# Stepwise mutation of a minibinder against bacteriohemerythrin

The target was bacteriohemerythrin from Desulfovibrio mangrovi.

Target sequence: MPNIVWSDELSLGIEMIDSQHKMLIRLCNQLLIAIRHGKSHSELQKLFHELSEYTVVHFNDEEAFLHGMGYPRLKEHRVFHAKLKRDVREYQRRLFHHQEIEANEVLAFLKSWLIDHILAEDTRYARFHHREEHLAKQAADQNGNSDTSSPSA

Starting binder: RRRRRRLRQYAAFLGSIVRLLKEERSREMIREAKAAVRGLRLPGFSDDVRRLVDALDRAAKAKDKKSIERLLKEVRKAAEELMRKIRRELR

Backbone model:
Amino acid sequence: MPNIVWSDELSLGIEMIDSQHKMLIRLCNQLLIAIRHGKSHSELQKLFHELSEYTVVHFNDEEAFLHGMGYPRLKEHRVFHAKLKRDVREYQRRLFHHQEIEANEVLAFLKSWLIDHILAEDTRYARFHHREEHLAKQAADQNGNSDTSSPSA
Amino acid sequence: RRRRRRLRQYAAFLGSIVRLLKEERSREMIREAKAAVRGLRLPGFSDDVRRLVDALDRAAKAKDKKSIERLLKEVRKAAEELMRKIRRELR
């Protein structure tokens, strides 16, 4: 029944972020299930609003994480988040002003909106984060060692 | 202004987690909820967030179904207490 499936390719290796992405996927799938079960527009609007509010909290947390690690493309990432927030709000407005809500159209929107962002933009900061962790670990190991002839990364 | 909008969004976020936990009670779901809540940056409510994270941690480590059900009641109580405090500040 759910049509958005978590796969290991979506993992950024950052537990807090991965968990929030998994929860976003669960919210998306619950909306899709409700559409297929013919729930009222009022119930669907509540689920969509829930997804939208969760997304704002998630983006705030993610941006704070990126800020704390000194991610050099944070300004650009905020622009992508602003676009995603506008896109979901506009899609919701358009969707509920139409007479029919089609599960496959909503699925296509949600996959593009969430999954493509993770794969395209979130992986960039994940690579930066892991490189910085690796460098910090090397520096800590060298501080506990008197051998200064070791190659640096 | 921004704080009030942020507090409303956090209350909605917590409500979503409580609803999902009522529908899915697997250990995996509990661990995911714990990690999601631990990421929250909610100034002025750090103790309440910590209490909720601790309740989720205990539920995630529960060894049998009866313990999971009891500990999820504690999780719900901690989340509802936090949401109530947030709503009181919004008044």

All structures and binding effects here are model predictions, and experiments might show something different.

## Step 1: A35->H/A36->F

With A35->H/A36->F in place, the binder was predicted to fall far short of the parent, the starting design. On helix 2, A35 had rested against target E15, and the backbone of A36 had hydrogen-bonded to target Q20. The variant could not be placed reliably, perhaps because two rings crowded this close approach.

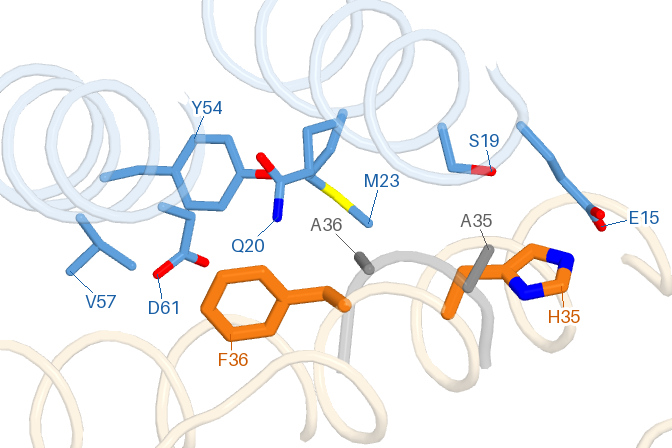
A35->H/A36->F near target E15, S19, Q20 and M23, with old side chains gray, new ones orange and target residues blue. The close-ups each come from a single predicted structure, whose polar contacts are dashed; some don't hold up in repeat predictions, and the text doesn't count them.

## Step 2: A12->E/L20->K/L40->W

The takeaway for A12->E/L20->K/L40->W was that predicted binding deteriorated sharply. On helix 1, A12 had met target E53, and L20 target M23, L27 and Q30; loop residue L40 had grazed target V57 and D61. No dependable complex emerged. An acid facing an acid and a lysine on a greasy patch were both plausible causes.

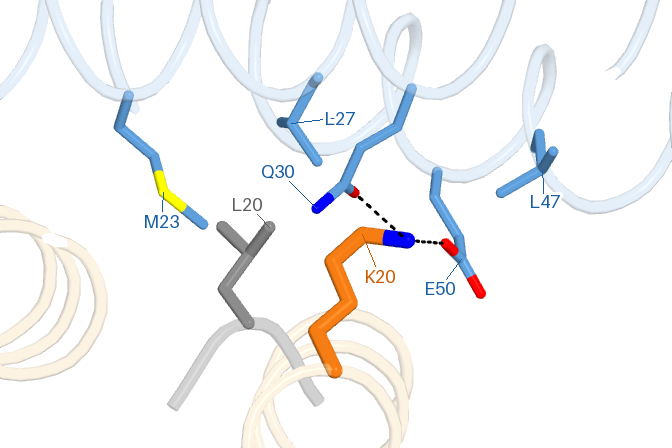
L20->K near target M23, L27 and Q30.

## Step 3: A12->R/E24->L/E32->L

For A12->R/E24->L/E32->L, the model expected binding to fall steeply. Loop residue E24 and helix 2 residue E32 had formed salt bridges with target R26, and E32 another with target K22. Leucines could supply neither, which may have outweighed any attraction between the new arginine and target E53. The binding mode was left uncertain.

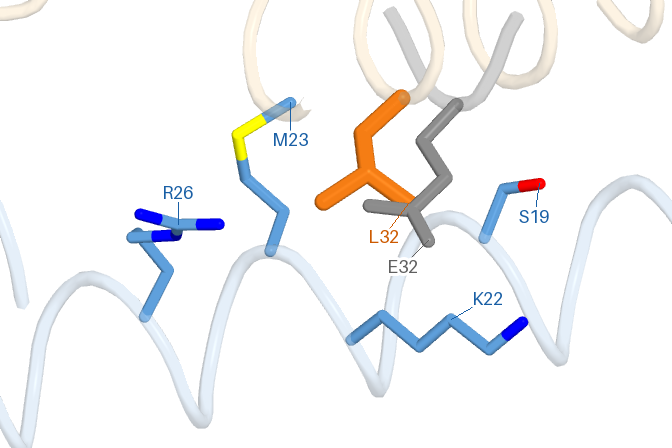
E32->L near target K22 and R26.

## Step 4: A36->L

A36->L against the parent came out roughly tied in predicted binding. The backbone hydrogen bond to target Q20 gave way to leucine packing against target S19, Q20 and M23. Binder F13, L20 and M29 lost contact with target V57, L27 and M23, respectively, so the gain may have been offset. The parent stayed.

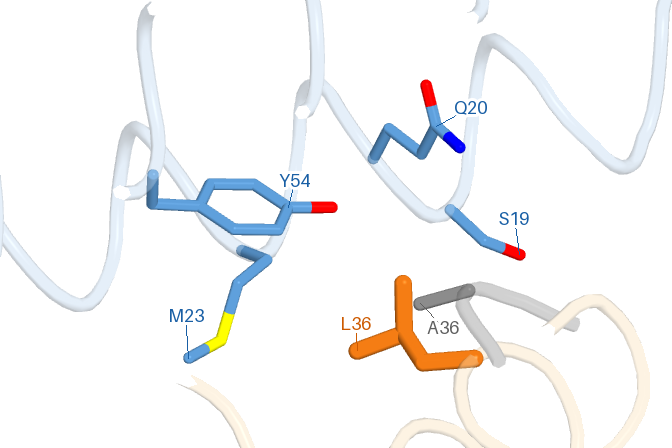
A36->L near target S19, Q20 and M23.

## Step 5: R19->Y/E23->D

With R19->Y/E23->D, the modelled binder badly underperformed the parent. Both helix 1 residues had hydrogen-bonded to target Q30, and R19 had also paired with target E50. Tyrosine lacked the charge and aspartate had less reach, which could explain why no convincing arrangement was found.

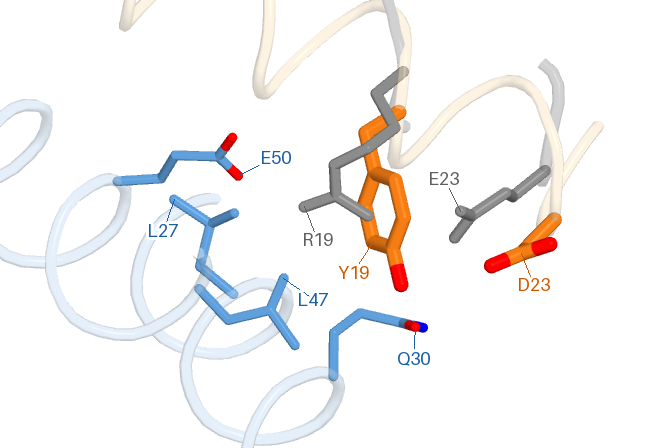
R19->Y/E23->D near target Q30 and E50.

## Step 6: Q9->F

After Q9->F, predicted binding deteriorated severely. The glutamine, on helix 1, had lain against target V56. Although a valine might seem a good partner for phenylalanine, this mutation alone left the complex uncertain. The rigid ring may not have fitted where a flexible, polar chain had.

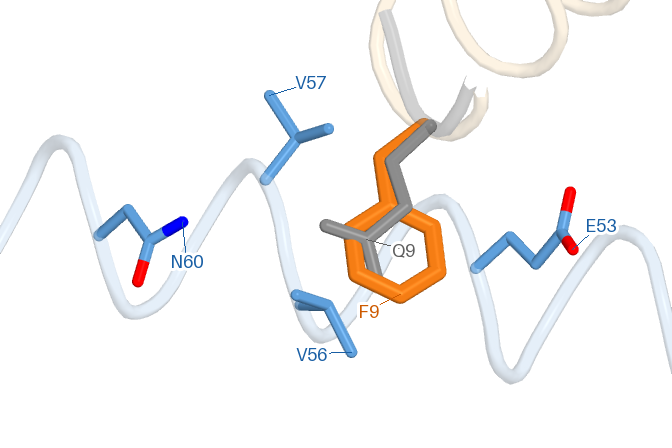
Q9->F near target E53, V56, V57 and N60.

## Step 7: F13->L/A35->R/R41->T

For F13->L/A35->R/R41->T, binding was expected to fall. R35 gained a salt bridge with target E15 and contact with target S19. However, position 13 on helix 1 kept target Y54 but lost V57, and loop position 41 lost target A64. Binder Y10 also left target V57, and binder I17 and L20 left target M23. Thinner hydrophobic packing probably outweighed the new charge pair.

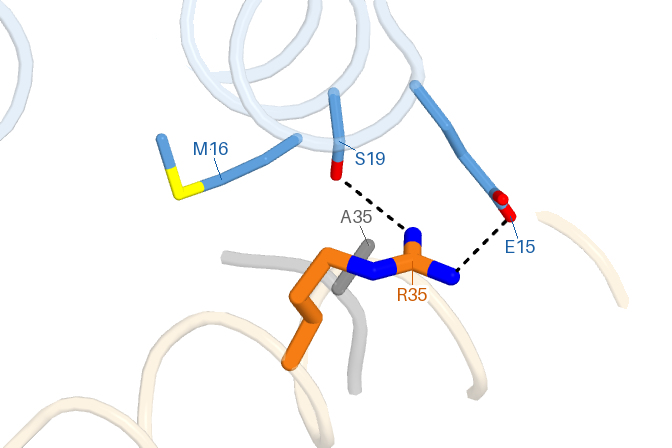
A35->R near target E15, M16 and S19.

## Step 8: F13->V/I17->L/M29->A

F13->V/I17->L/M29->A versus the parent was about even in predicted binding. V13 still reached target Y54 and V57, so a ring was apparently not essential. L17 on helix 1 only brushed target M23, and A29 on helix 2 gave up M23 and most of its contact with target R26. New contacts, including binder E28 with target K22 and binder E32 with target M23, may have compensated. The parent was retained.

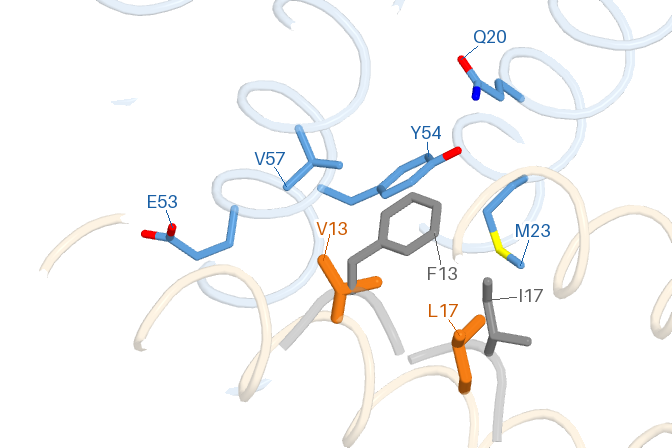
F13->V/I17->L near target M23, Y54 and V57.

## Step 9: A12->S/L40->R

Carrying A12->S/L40->R, the binder appeared far weaker than the parent in the model, with no trustworthy placement. A12 had touched target E53, while L40 had only skimmed target V57 and D61, so these modest contacts explained little. As in step 2, losing L40 might have disturbed the binder's own fold.

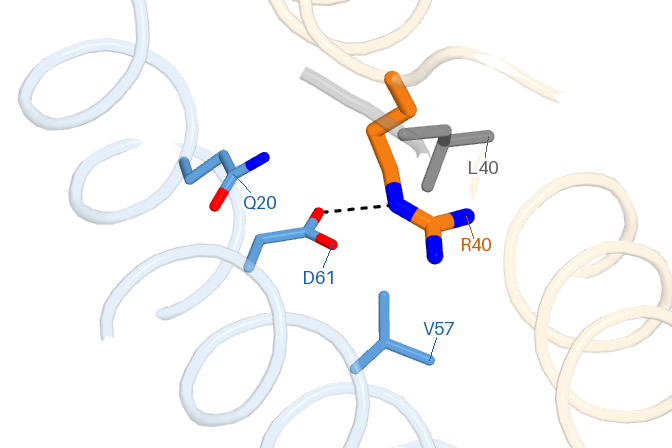
L40->R near target Q20, V57 and D61.

## Step 10: S16->T/E32->D

The takeaway for S16->T/E32->D was that predicted binding improved. On helix 1, T16 kept the hydrogen bond to target E50 and added packing against target L27. The shorter D32 kept the salt bridge to target R26 and traded the one to K22 for a hydrogen bond to target S19. Either could have helped, since each preserved its polar character while adding a partner. This variant became the parent.

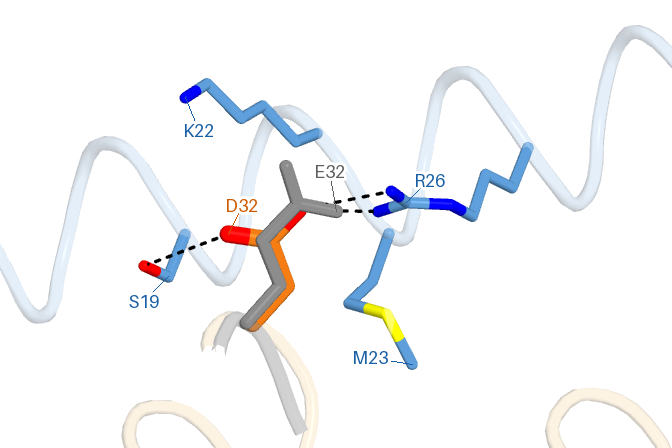
E32->D near target S19, K22 and R26.

## Step 11: T16->S/R19->S/R38->N

For T16->S/R19->S/R38->N, the model expected binding to drop. S16 still touched target L27 and S19 of the binder still hydrogen-bonded to target Q30, but both lost target E50. On helix 2, N38 gave up the arginine's salt bridge to target E15. Leaving two target acids without these partners was the likely cost.

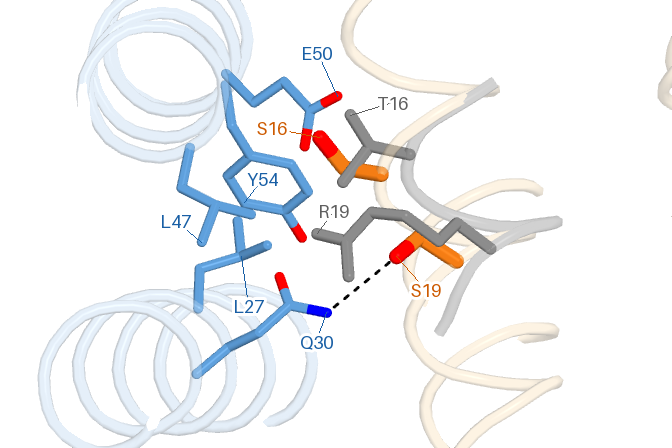
T16->S/R19->S near target L27, Q30 and E50.

## Step 12: R6->A/A12->V/D32->T

Between R6->A/A12->V/D32->T and the parent, the predicted advantage went to the parent. On helix 1, A6 lost a marginal contact with target N60, and V12 sat more firmly against target E53. T32 touched target S19 and M23 but lacked the hydrogen bond to S19 and the salt bridge to target R26, plausibly the main loss.

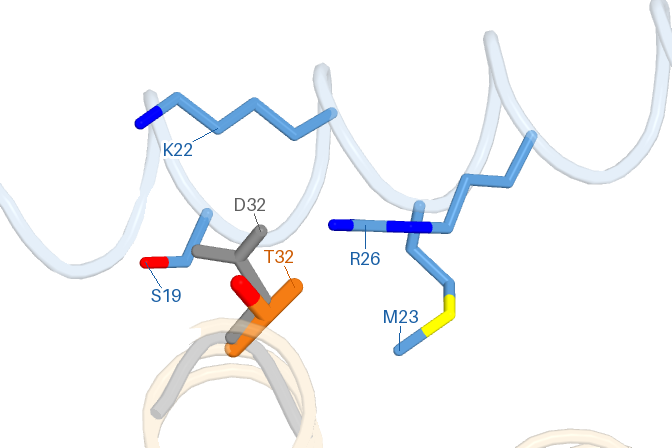
D32->T near target S19, K22, M23 and R26.

## Step 13: R19->M

With R19->M in place, the binder was predicted to underperform the parent. Methionine made neither the hydrogen bond to target Q30 nor the salt bridge to E50, and only grazed target L27 and E50. Binder E23 also lost its bond to Q30. This single mutation suggested that arginine's charged, hydrogen-bonding tip mattered, consistent with steps 5 and 11.

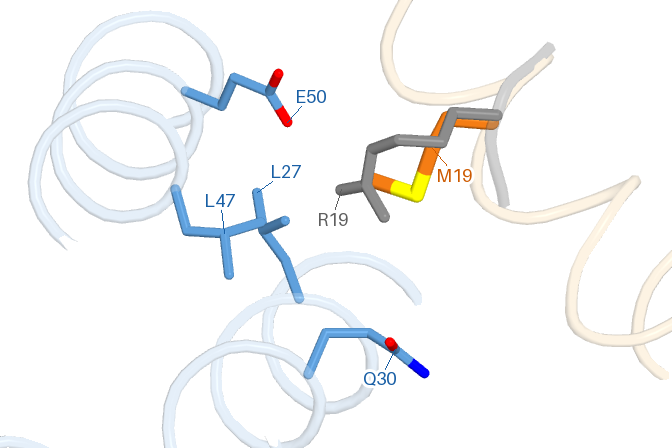
R19->M near target L27, Q30 and E50.

## Step 14: S26->T

After S26->T, predicted binding held about steady. Neither residue at this binder loop position made lasting contact with the target, so the extra methyl group presumably had little to act on. The mutation was not kept.

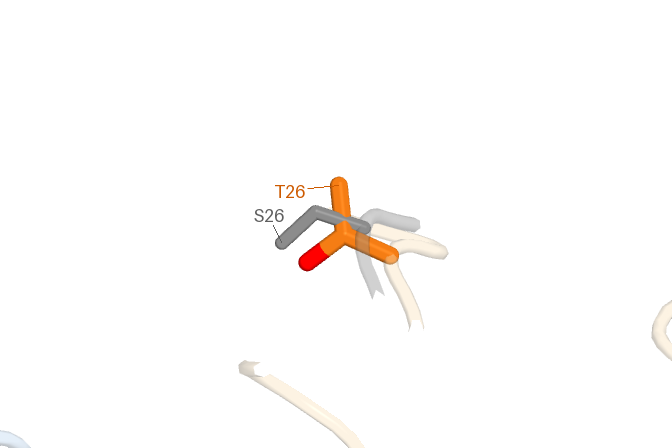
S26->T, with no target residue close enough to be drawn.

## Step 15: V37->L

For V37->L, the model expected binding to rise. Neither side chain at this helix 2 position engaged the target steadily, so contacts did not explain the gain. Leucine may have improved the binder's internal packing or favored the helix. The variant became the parent.

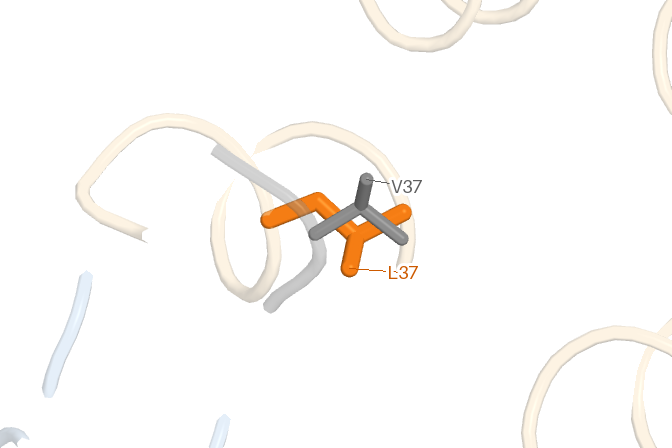
V37->L, with no target residue close enough to be drawn.

## Step 16: E28->N/A35->Y/R41->E

E28->N/A35->Y/R41->E against the parent was a near tie in predicted binding. Y35 leaned on target E15 as alanine had, suggesting room for a ring but no clear benefit. On helix 2, position 28 went from brushing target K22 and R26 to brushing only R26, and position 41 had no stable partner before or after. The parent stayed.

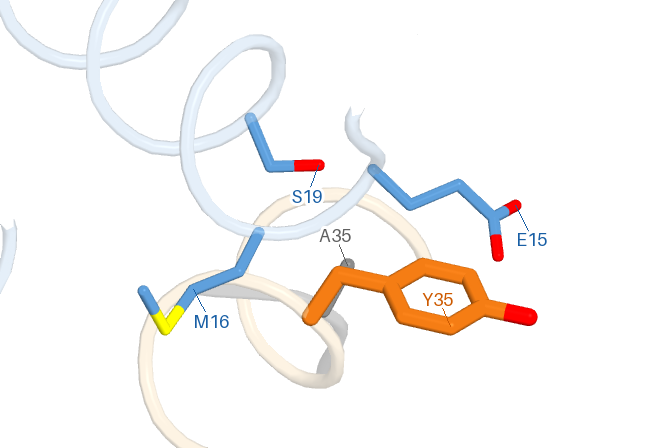
A35->Y near target E15, M16 and S19.

## Step 17: A11->R/L20->F/K22->E

With A11->R/L20->F/K22->E, the binder was predicted to outbind the parent. L20 had packed only against target L27 in that parent, whereas F20 spanned target M23, R26 and L27. Binder E23 gained a salt bridge to target R26, while binder M29 and D32 gave up some packing. Binder positions 11 and 22, also on helix 1, made no steady target contact. The broader ring was the likeliest contributor, though it was not tested alone. All three mutations were kept.

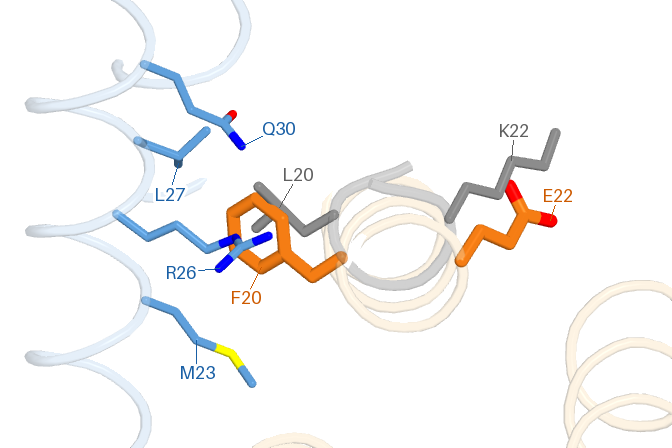
L20->F and binder K22->E, with target M23, R26, L27 and Q30.

## What this target wanted from a binder

The best design carried A11->R/S16->T/L20->F/K22->E/E32->D/V37->L. It was predicted to bind far better than the start, with a confidently modelled interface.

Final binder: RRRRRRLRQYRAFLGTIVRFLEEERSREMIRDAKAALRGLRLPGFSDDVRRLVDALDRAAKAKDKKSIERLLKEVRKAAEELMRKIRRELR

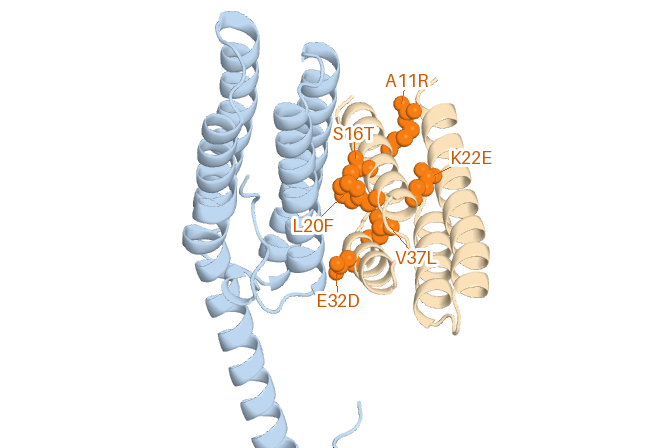
The final complex, with the target pale blue, the binder pale orange and side chains that differ from the start as orange spheres.

The predictions favored a hydrophobic center along helix 1: Y10 and F13 on target V57, F13 also on Y54, and I17 and F20 on target M23, with F20 extending to R26 and L27. Beside them, T16 combined packing with a hydrogen bond to target E50.

Around that center, they favored complementary polar groups: arginine at 19 for target Q30 and E50, arginine at 38 for target E15, and acids at 23, 24 and 32 for target R26 and K22. Alanine sufficed at 35 and 36, and leucine was preferred to valine at 37, away from the target.

The clearest changes to avoid were phenylalanine at 9 and methionine at 19, each unfavorable alone. Removing the acid at 32, putting lysine at 20, or replacing A12 or L40 also accompanied predicted losses, but only in combinations, so those warnings were less certain.